The target is a bacterial STAS/SEC14 domain-containing protein, possibly a single domain of it.

Target sequence: MLEHGSFSMEINAQTLIIRCYGAWNIQTVIRMCQEYKEHVNSISDSPWACLVDFTQWELSTPEMWEHIDELNEWGNANNQKFEAVVCSLSIQKHLMEISHDVLTNVDARFFDNLTQAYEWLDEVGVYQQ

Starting minibinder sequence: NKKEIEKELKKAKRKLELFKLILEHLKNSPKADTPEYQEYMKYSIKQIKESKKEIKKLKKELQ

Predicted complex (target, then binder):
């Protein structure tokens, strides 16, 4: 089955930026989780952050959230300290808030726009503007 | 212990609140009749049911 939706990832200082596009099927979710860990492995020896850009994301299959819980457990155990999320829809925020229950070592916050998220990540020392 | 049970109870209540909001969004969407949204509604209803059971269990453990 072909992937639906897409994402891109980049590292800025100690921040992984994930830009999400469209509606995702499970194949896209699985590849995202693999690439997430591959990128983070280069920065995970020190405190790091994730910026989740949902401004162009729609939704996923419900099966995504089991994979996200596992990914978040991994991040929590592997030096993740911050997460910034920018949503375009309230349902995205609600689902992400639920997923954050496993992030016991992470300061996870929602922002109205990417500019505010970047400012916070710069303030906490994990992002270079 | 009692502090840990109270923490889990707060999480379960918050999760229940959030899935009720999610379900309401799905029902009121112009996409409500699509297979994708119907699947999410079923998922949300299941999560609400499981959260209610967890809350009842945790309240009993605090007695």
């Amino acid at each position: 089955m072909l992937e639906h939706g897409s994402f891109s990832m980049e590292i800025n200082a100690q921040t992984l930026i994930i830009r999400c596009y469209g509606a995702w099927n499970i194949q896209t979710v699985i590849r995202m989780c693999q690439e997430y860990k591959e990128h983070v492995n280069s920065i995970s020896d020190s405190p790091w952050a994730c910026l989740v850009d949902f401004t162009q994301w729609e939704l996923s299959t419900p099966e995504m959230w089991e994979h996200i819980d596992e990914l978040n457990e991994w991040g929590n155990a592997n030096n993740q300290k911050f997460e910034a999320v920018v949503c375009s829809l309230s349902i995205q925020k609600h689902l992400m808030e639920i997923s954050h229950d496993v992030l016991t070592n992470v300061d996870a916050r929602f922002f109205d726009n990417l500019t505010q998220a970047y400012e916070w990540l710069d303030e906490v020392g994990v992002y270079q503007q | 212990n009692k502090k840990e049970i109270e923490k889990e109870l707060k999480k379960a209540k918050r999760k229940l609140e959030l899935f009720k909001l999610i379900l309401e969004h799905l029902k009121n969407s112009p996409k409500a009749d699509t297979p994708e949204y119907q699947e999410y509604m079923k998922y949300s209803i299941k999560q609400i049911k499981e959260s209610k059971k967890e809350i009842k269990k945790l309240k009993k453990e605090l007695q």

All structures and effects described here come from computation, and none has been measured in an experiment.

The first candidate changes the binder's histidine 25 to aspartate, in helix 1, where the ring rests against the target's Ile91. The variant is annotated as affinity-enhancing in the prediction and becomes the template. Asp25 keeps that contact and hydrogen-bonds to the target's Ser90, while the binder's Tyr37 reaches the target's Leu59. The smaller side chain probably fits this spot more comfortably than the ring.

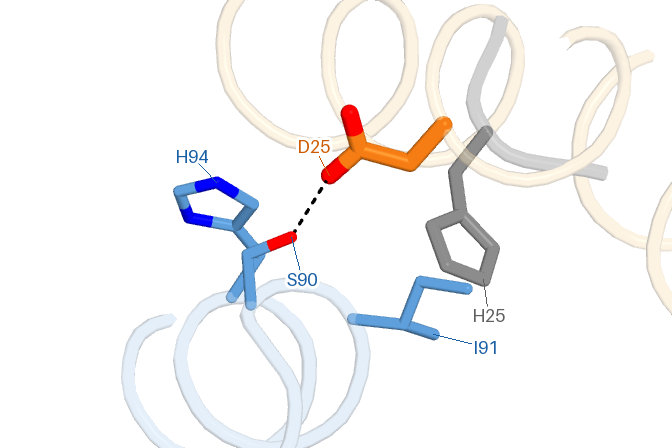
Histidine 25 to aspartate, with the old side chain in gray, the new one in orange and the target's Ser90, Ile91 and His94 in blue. Throughout, dashed lines are the polar contacts of just the one model drawn; the discussion ignores those that don't recur across predictions.

The next edit is isoleucine 22 to methionine, at a helix 1 position lying against the target's His94 and Leu95. Given this edit, predicted binding drops, and the template is unchanged. Met22 touches both residues and the target's Ile91, but the binder's Leu18 loses the target's His94. A long, flexible chain may fit less neatly here than a compact, branched one.

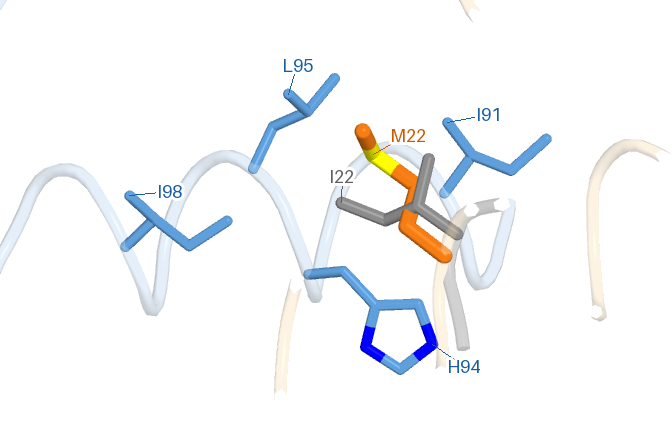
Isoleucine 22 to methionine, beside the target's Ile91, His94, Leu95 and Ile98.

Leucine 26 to alanine comes together with glutamate 36 to methionine. Leu26 touches the target's Ile91, and Glu36, in helix 2, sits near the target's Glu58. Owing to the pair, the modelled complex strengthens, and both edits enter the template. Ala26 hardly reaches the target, whereas Met36 lies along the target's Leu59, Ser60 and Thr61. Exchanging repulsion between negative charges for nonpolar packing is a plausible reason, though the two edits are not separated.

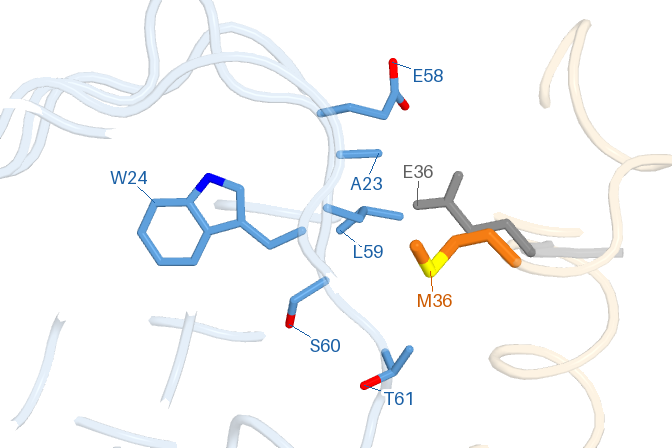
Glutamate 36 to methionine, near the target's Glu58, Leu59, Ser60 and Thr61.

Arginine 14 to tryptophan is paired with tyrosine 40 to leucine. Arg14, in helix 1, forms a salt bridge with the target's Asp101. Tyr40, in helix 2, packs against the target's Leu59 through Pro62 and Leu95, and hydrogen-bonds to its Trp65 and Ser60 backbone. The variant is annotated as strongly affinity-lowering in the model and is dropped. No reliable bound arrangement emerges, so new contacts cannot be read. Leucine lacks tyrosine's reach and hydroxyl, a likely cause, although the bulky tryptophan may contribute.

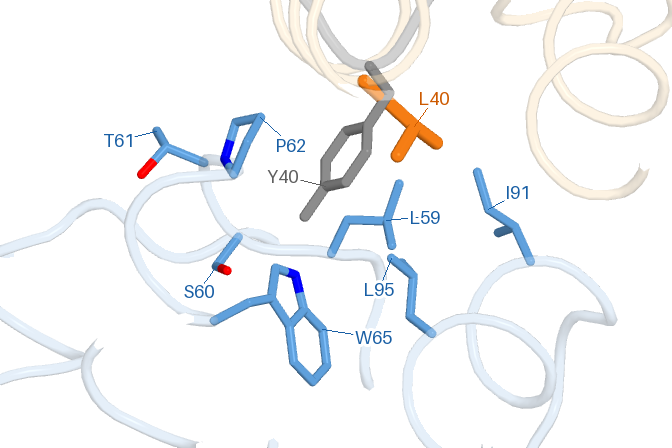
Tyrosine 40 to leucine, overlaid on the template's pose near the target's Leu59 through Pro62, Trp65 and Leu95.

Another candidate combines isoleucine 22 to arginine with alanine 26 to phenylalanine. In the template, Ile22 nestles among the target's Ile91, His94 and Leu95, and Ala26 only grazes the first of these. Predicted binding, given both edits, drops sharply, and neither is kept. Arg22 contacts the target's Ile98 instead, Phe26 meets its Ile91, and the binder's Leu18 and Leu21 both lose the target's His94. The added bulk and charge probably push helix 1 out of position.

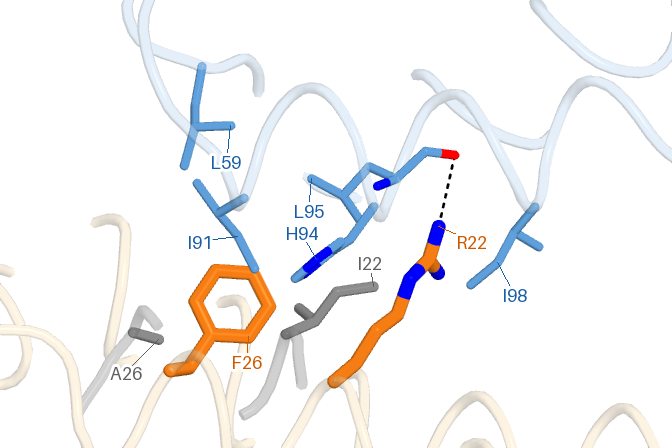
Isoleucine 22 to arginine and alanine 26 to phenylalanine, with the target's Ile91, His94, Leu95 and Ile98.

Tyrosine 40 to glutamate alters the residue that spans the target's Leu59 to Pro62 loop stretch and bonds to its Trp65. Owing to this edit, the computed complex weakens greatly, so the template keeps tyrosine. Again the binder has no dependable placement. This edit isolates position 40, and suggests that a carboxylate cannot replace an aromatic ring among largely nonpolar neighbors.

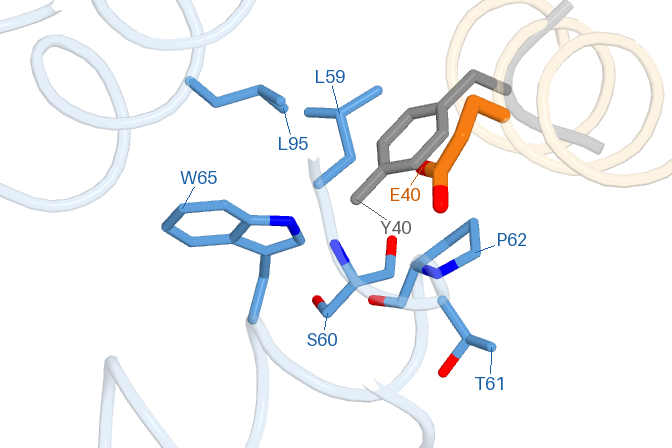
Tyrosine 40 to glutamate, superimposed on the template's pose beside the target's Leu59 through Pro62, Trp65 and Leu95.

Isoleucine 22 to threonine revisits the contact with the target's Ile91, His94 and Leu95. The variant is annotated as affinity-preserving by prediction, and the template stands. Thr22 holds the target's Ile91 and Leu95 but not its His94. Threonine branches close to the backbone as isoleucine does, so compact shape may matter more here than being wholly nonpolar.

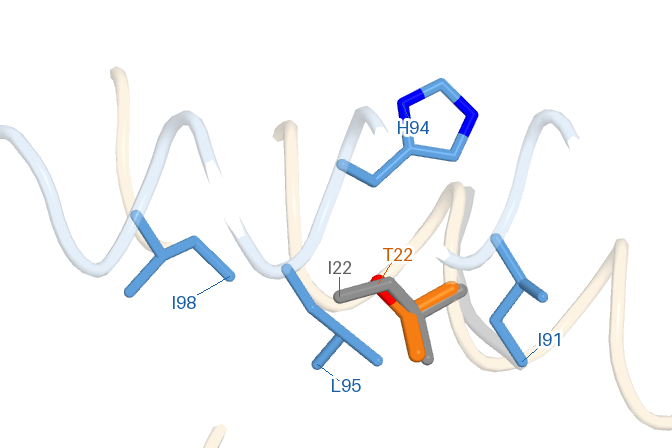
Threonine in place of isoleucine 22, among the target's Ile91, His94, Leu95 and Ile98.

Next is phenylalanine 19 to tryptophan, where a helix 1 ring leans on the target's Ile98. Binding is expected to stay level with this edit, which is not carried forward. Trp19 adds a contact with the target's Leu95, while the binder's Met36 loses the target's Thr61. There seems to be room for a larger ring, but no net reward.

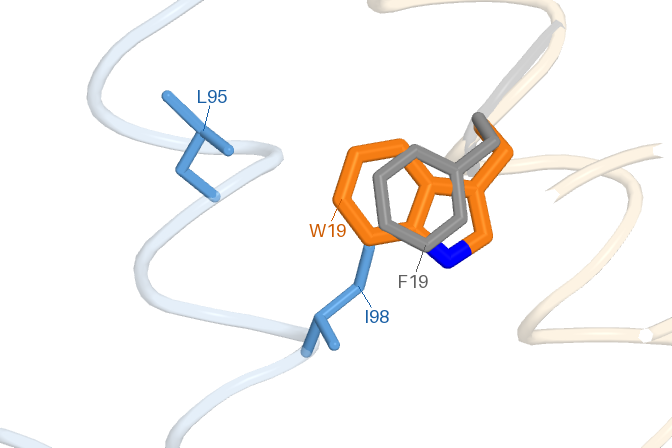
Phenylalanine 19 to tryptophan, next to the target's Leu95 and Ile98.

Aspartate 25 to leucine replaces a residue that now packs on the target's Ser90 and Ile91 and hydrogen-bonds to its Ser90, His94 and Ile91 backbone. With this edit, the modelled complex stays about as stable as before, and the template retains aspartate. Leu25 keeps the packing without the hydrogen bonds. Those bonds therefore look dispensable, perhaps because nonpolar contact compensates.

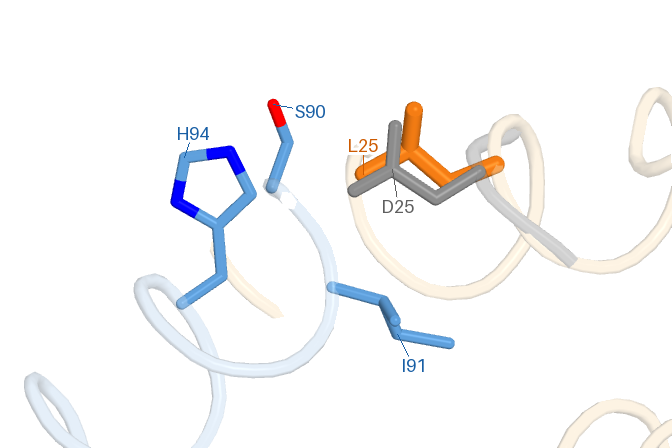
Aspartate 25 to leucine, facing the target's Ser90, Ile91 and His94.

Glutamate 39 to tyrosine changes a helix 2 residue touching the target's Pro62. The variant is annotated as affinity-preserving in the calculation and is not adopted. Tyr39 extends to the target's Thr61, but the binder's Lys31 and Tyr37 lose contact with the target's Glu58. The gain and losses may offset each other, or all may count for little.

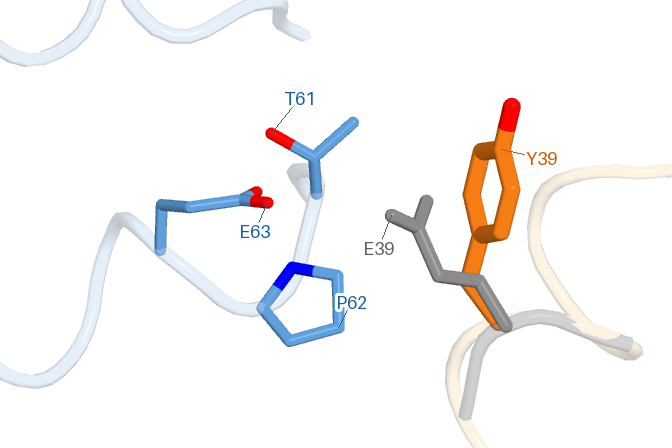
Glutamate 39 to tyrosine, by the target's Thr61, Pro62 and Glu63.

Lysine 15 to asparagine concerns a helix 1 residue that scarcely brushes the target's Ile98. Given the edit, computed binding stays level, and the template remains. Asn15 packs against the target's Ile98 and hydrogen-bonds to its Asp101, which the binder's Lys11 now also touches. Polar contacts at this edge probably gain little over contact with water.

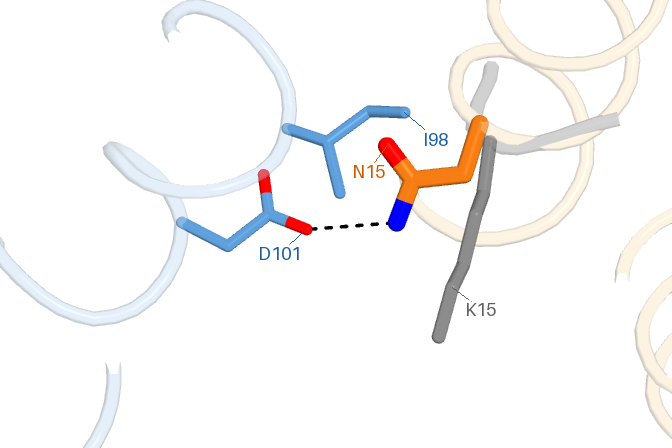
Lysine 15 to asparagine, near the target's Ile98 and Asp101.

Leucine 21 to alanine accompanies isoleucine 22 to histidine. Both original residues touch the target's His94, and Ile22 also meets its Ile91 and Leu95. Owing to these edits, the predicted complex weakens severely, and both are discarded. Ala21 hardly reaches the target's His94, and the binder's His22 and Leu18 lose it, while Asp25 loses part of its hold on the target's Ser90 and Ile91. Uncovering that histidine and inserting a polar ring could each be responsible.

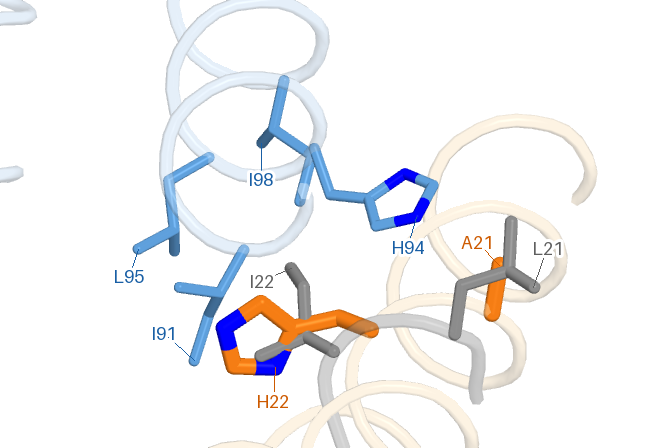
Leucine 21 to alanine and isoleucine 22 to histidine, with the target's Ile91, His94, Leu95 and Ile98.

Phenylalanine 19 to leucine returns to the contact with the target's Ile98. The model annotates this variant as affinity-preserving, leaving the template as it is. Leu19 makes the same contact. Together with the tryptophan result, this suggests that a nonpolar side chain suffices and need not be aromatic.

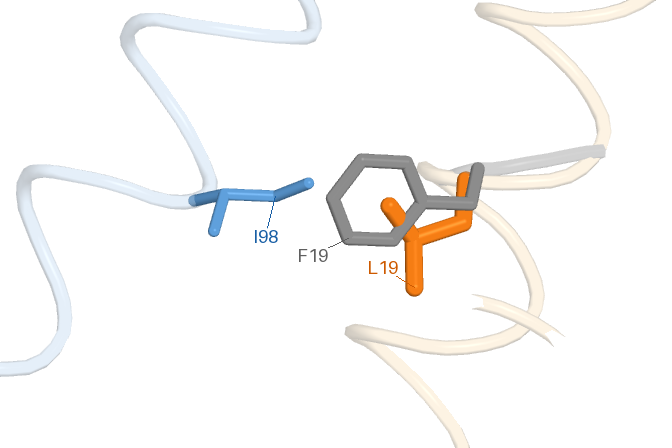
Leucine replacing phenylalanine 19, against the target's Ile98.

Phenylalanine 19 to methionine is joined by tyrosine 37 to lysine. Phe19 rests on the target's Ile98, while Tyr37, in helix 2, packs on the target's Glu58 and Leu59 and hydrogen-bonds to the former. Given the pair, modelled binding drops, and neither edit is retained. Met19 still meets the target's Ile98, but Lys37 finds no lasting partner despite the nearby negative charge. Since position 19 tolerates other nonpolar residues, losing the tyrosine ring is the likelier cause, though it is not isolated.

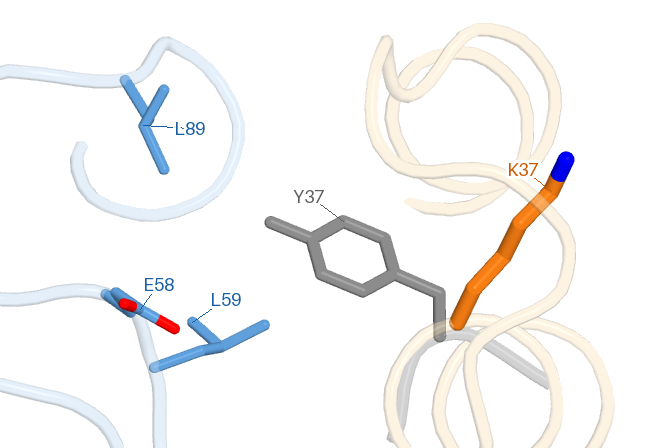
Tyrosine 37 to lysine, near the target's Glu58, Leu59 and Leu89.

Glutamate 39 to valine again changes the residue beside the target's Pro62. The complex is predicted to stay intact as before, and the edit is not taken up. Val39 keeps that contact, while the binder's Lys31 salt bridge and Tyr37 hydrogen bond to the target's Glu58 disappear. Position 39 appears permissive, and those polar links seem optional.

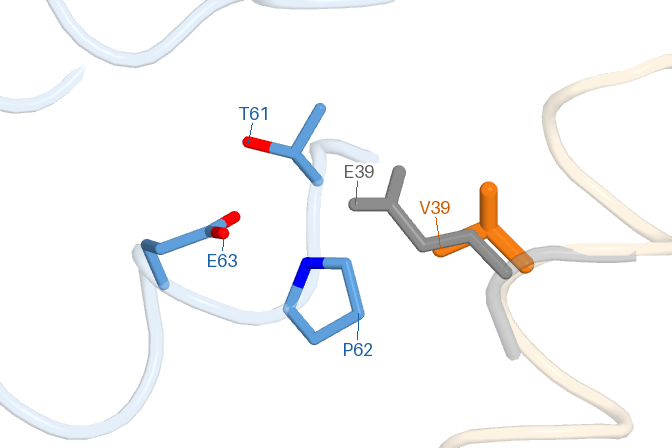
Glutamate 39 to valine, alongside the target's Thr61, Pro62 and Glu63.

Arginine 14 to lysine changes the binder's salt-bridge partner for the target's Asp101. The variant is annotated as affinity-preserving in the prediction, and the template carries on. Lys14 keeps the positive charge but makes no persistent target contact. The bridge probably contributes little, which points further toward position 40 in the earlier tryptophan and leucine pair.

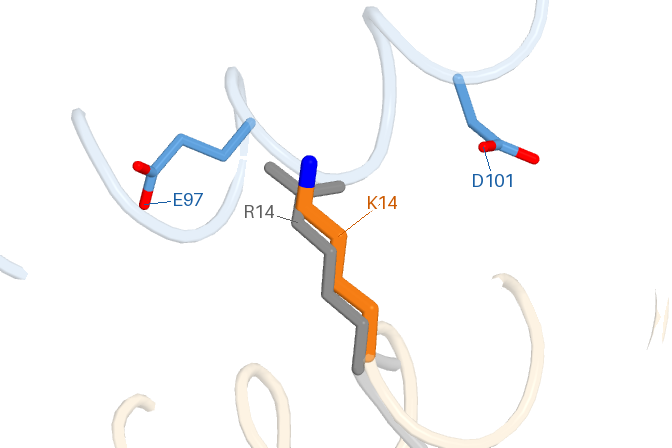
Arginine 14 to lysine, near the target's Glu97 and Asp101.

Isoleucine 22 to glutamate is combined with aspartate 25 to serine. Between them, the original residues cover the target's Ser90, Ile91, His94 and Leu95. Expected binding, given these edits, drops steeply, and the candidate is set aside. The binder shifts so that Glu22 touches the target's Thr61, close to its like-charged Glu63, to which Ser25 hydrogen-bonds. The nonpolar patch probably rejects a charge at position 22, though the serine's share is unknown.

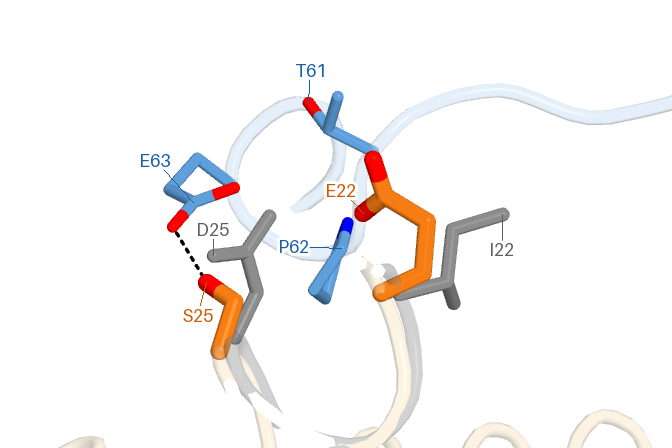
Isoleucine 22 to glutamate and aspartate 25 to serine, with the template binder overlaid on the new pose near the target's Thr61, Pro62 and Glu63.

Arginine 14 to alanine comes with leucine 21 to lysine. Arg14 pairs with the target's Asp101, and Leu21 lies on its His94. With both edits, the computed complex holds about as well as before, and the template is unchanged. Ala14 has no stable target contact, while Lys21 still packs on the target's His94. Lysine's hydrocarbon stem can presumably stand in for leucine, and the salt bridge again looks unnecessary.

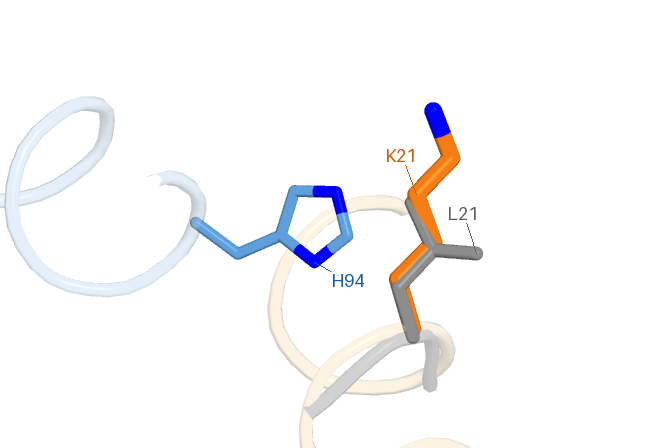
Leucine 21 to lysine, against the target's His94.

The best design overall is the third candidate, which carries histidine 25 to aspartate, leucine 26 to alanine and glutamate 36 to methionine. It is predicted to bind better than the starting design, with a confidently modelled interface.

Final sequence: NKKEIEKELKKAKRKLELFKLILEDAKNSPKADTPMYQEYMKYSIKQIKESKKEIKKLKKELQ

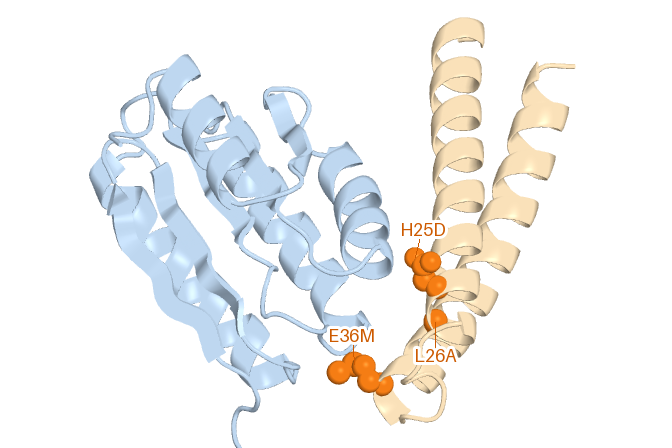
The whole final complex, with the target in pale blue, the binder in pale orange and the side chains that differ from the start as orange spheres.

The predictions favor a binder that covers two neighboring target surfaces: the helical face bearing Ile91, His94, Leu95 and Ile98, and the stretch from Leu59 to Pro62. On the helical face, they favor a compact, branched residue at binder position 22, isoleucine or threonine, supported by Leu18. Position 19 accepts nonpolar side chains of varied size, position 21 seems to need enough length to reach the target's His94, and position 25 takes aspartate or leucine. On the other surface, they favor tyrosine at binder position 40, with its ring packed and its hydroxyl available for hydrogen bonding. Methionine at 36, alongside alanine at 26, and tyrosine at 37 are also favored, on the evidence of paired edits. Binder positions 14, 15 and 39 are tolerant, and extra contacts at 15 and 39 bring no predicted gain. The things to avoid are replacing Tyr40 with a shorter or charged residue, putting long, bulky or charged side chains at position 22, and probably placing a negative charge at 36 beside the target's Glu58.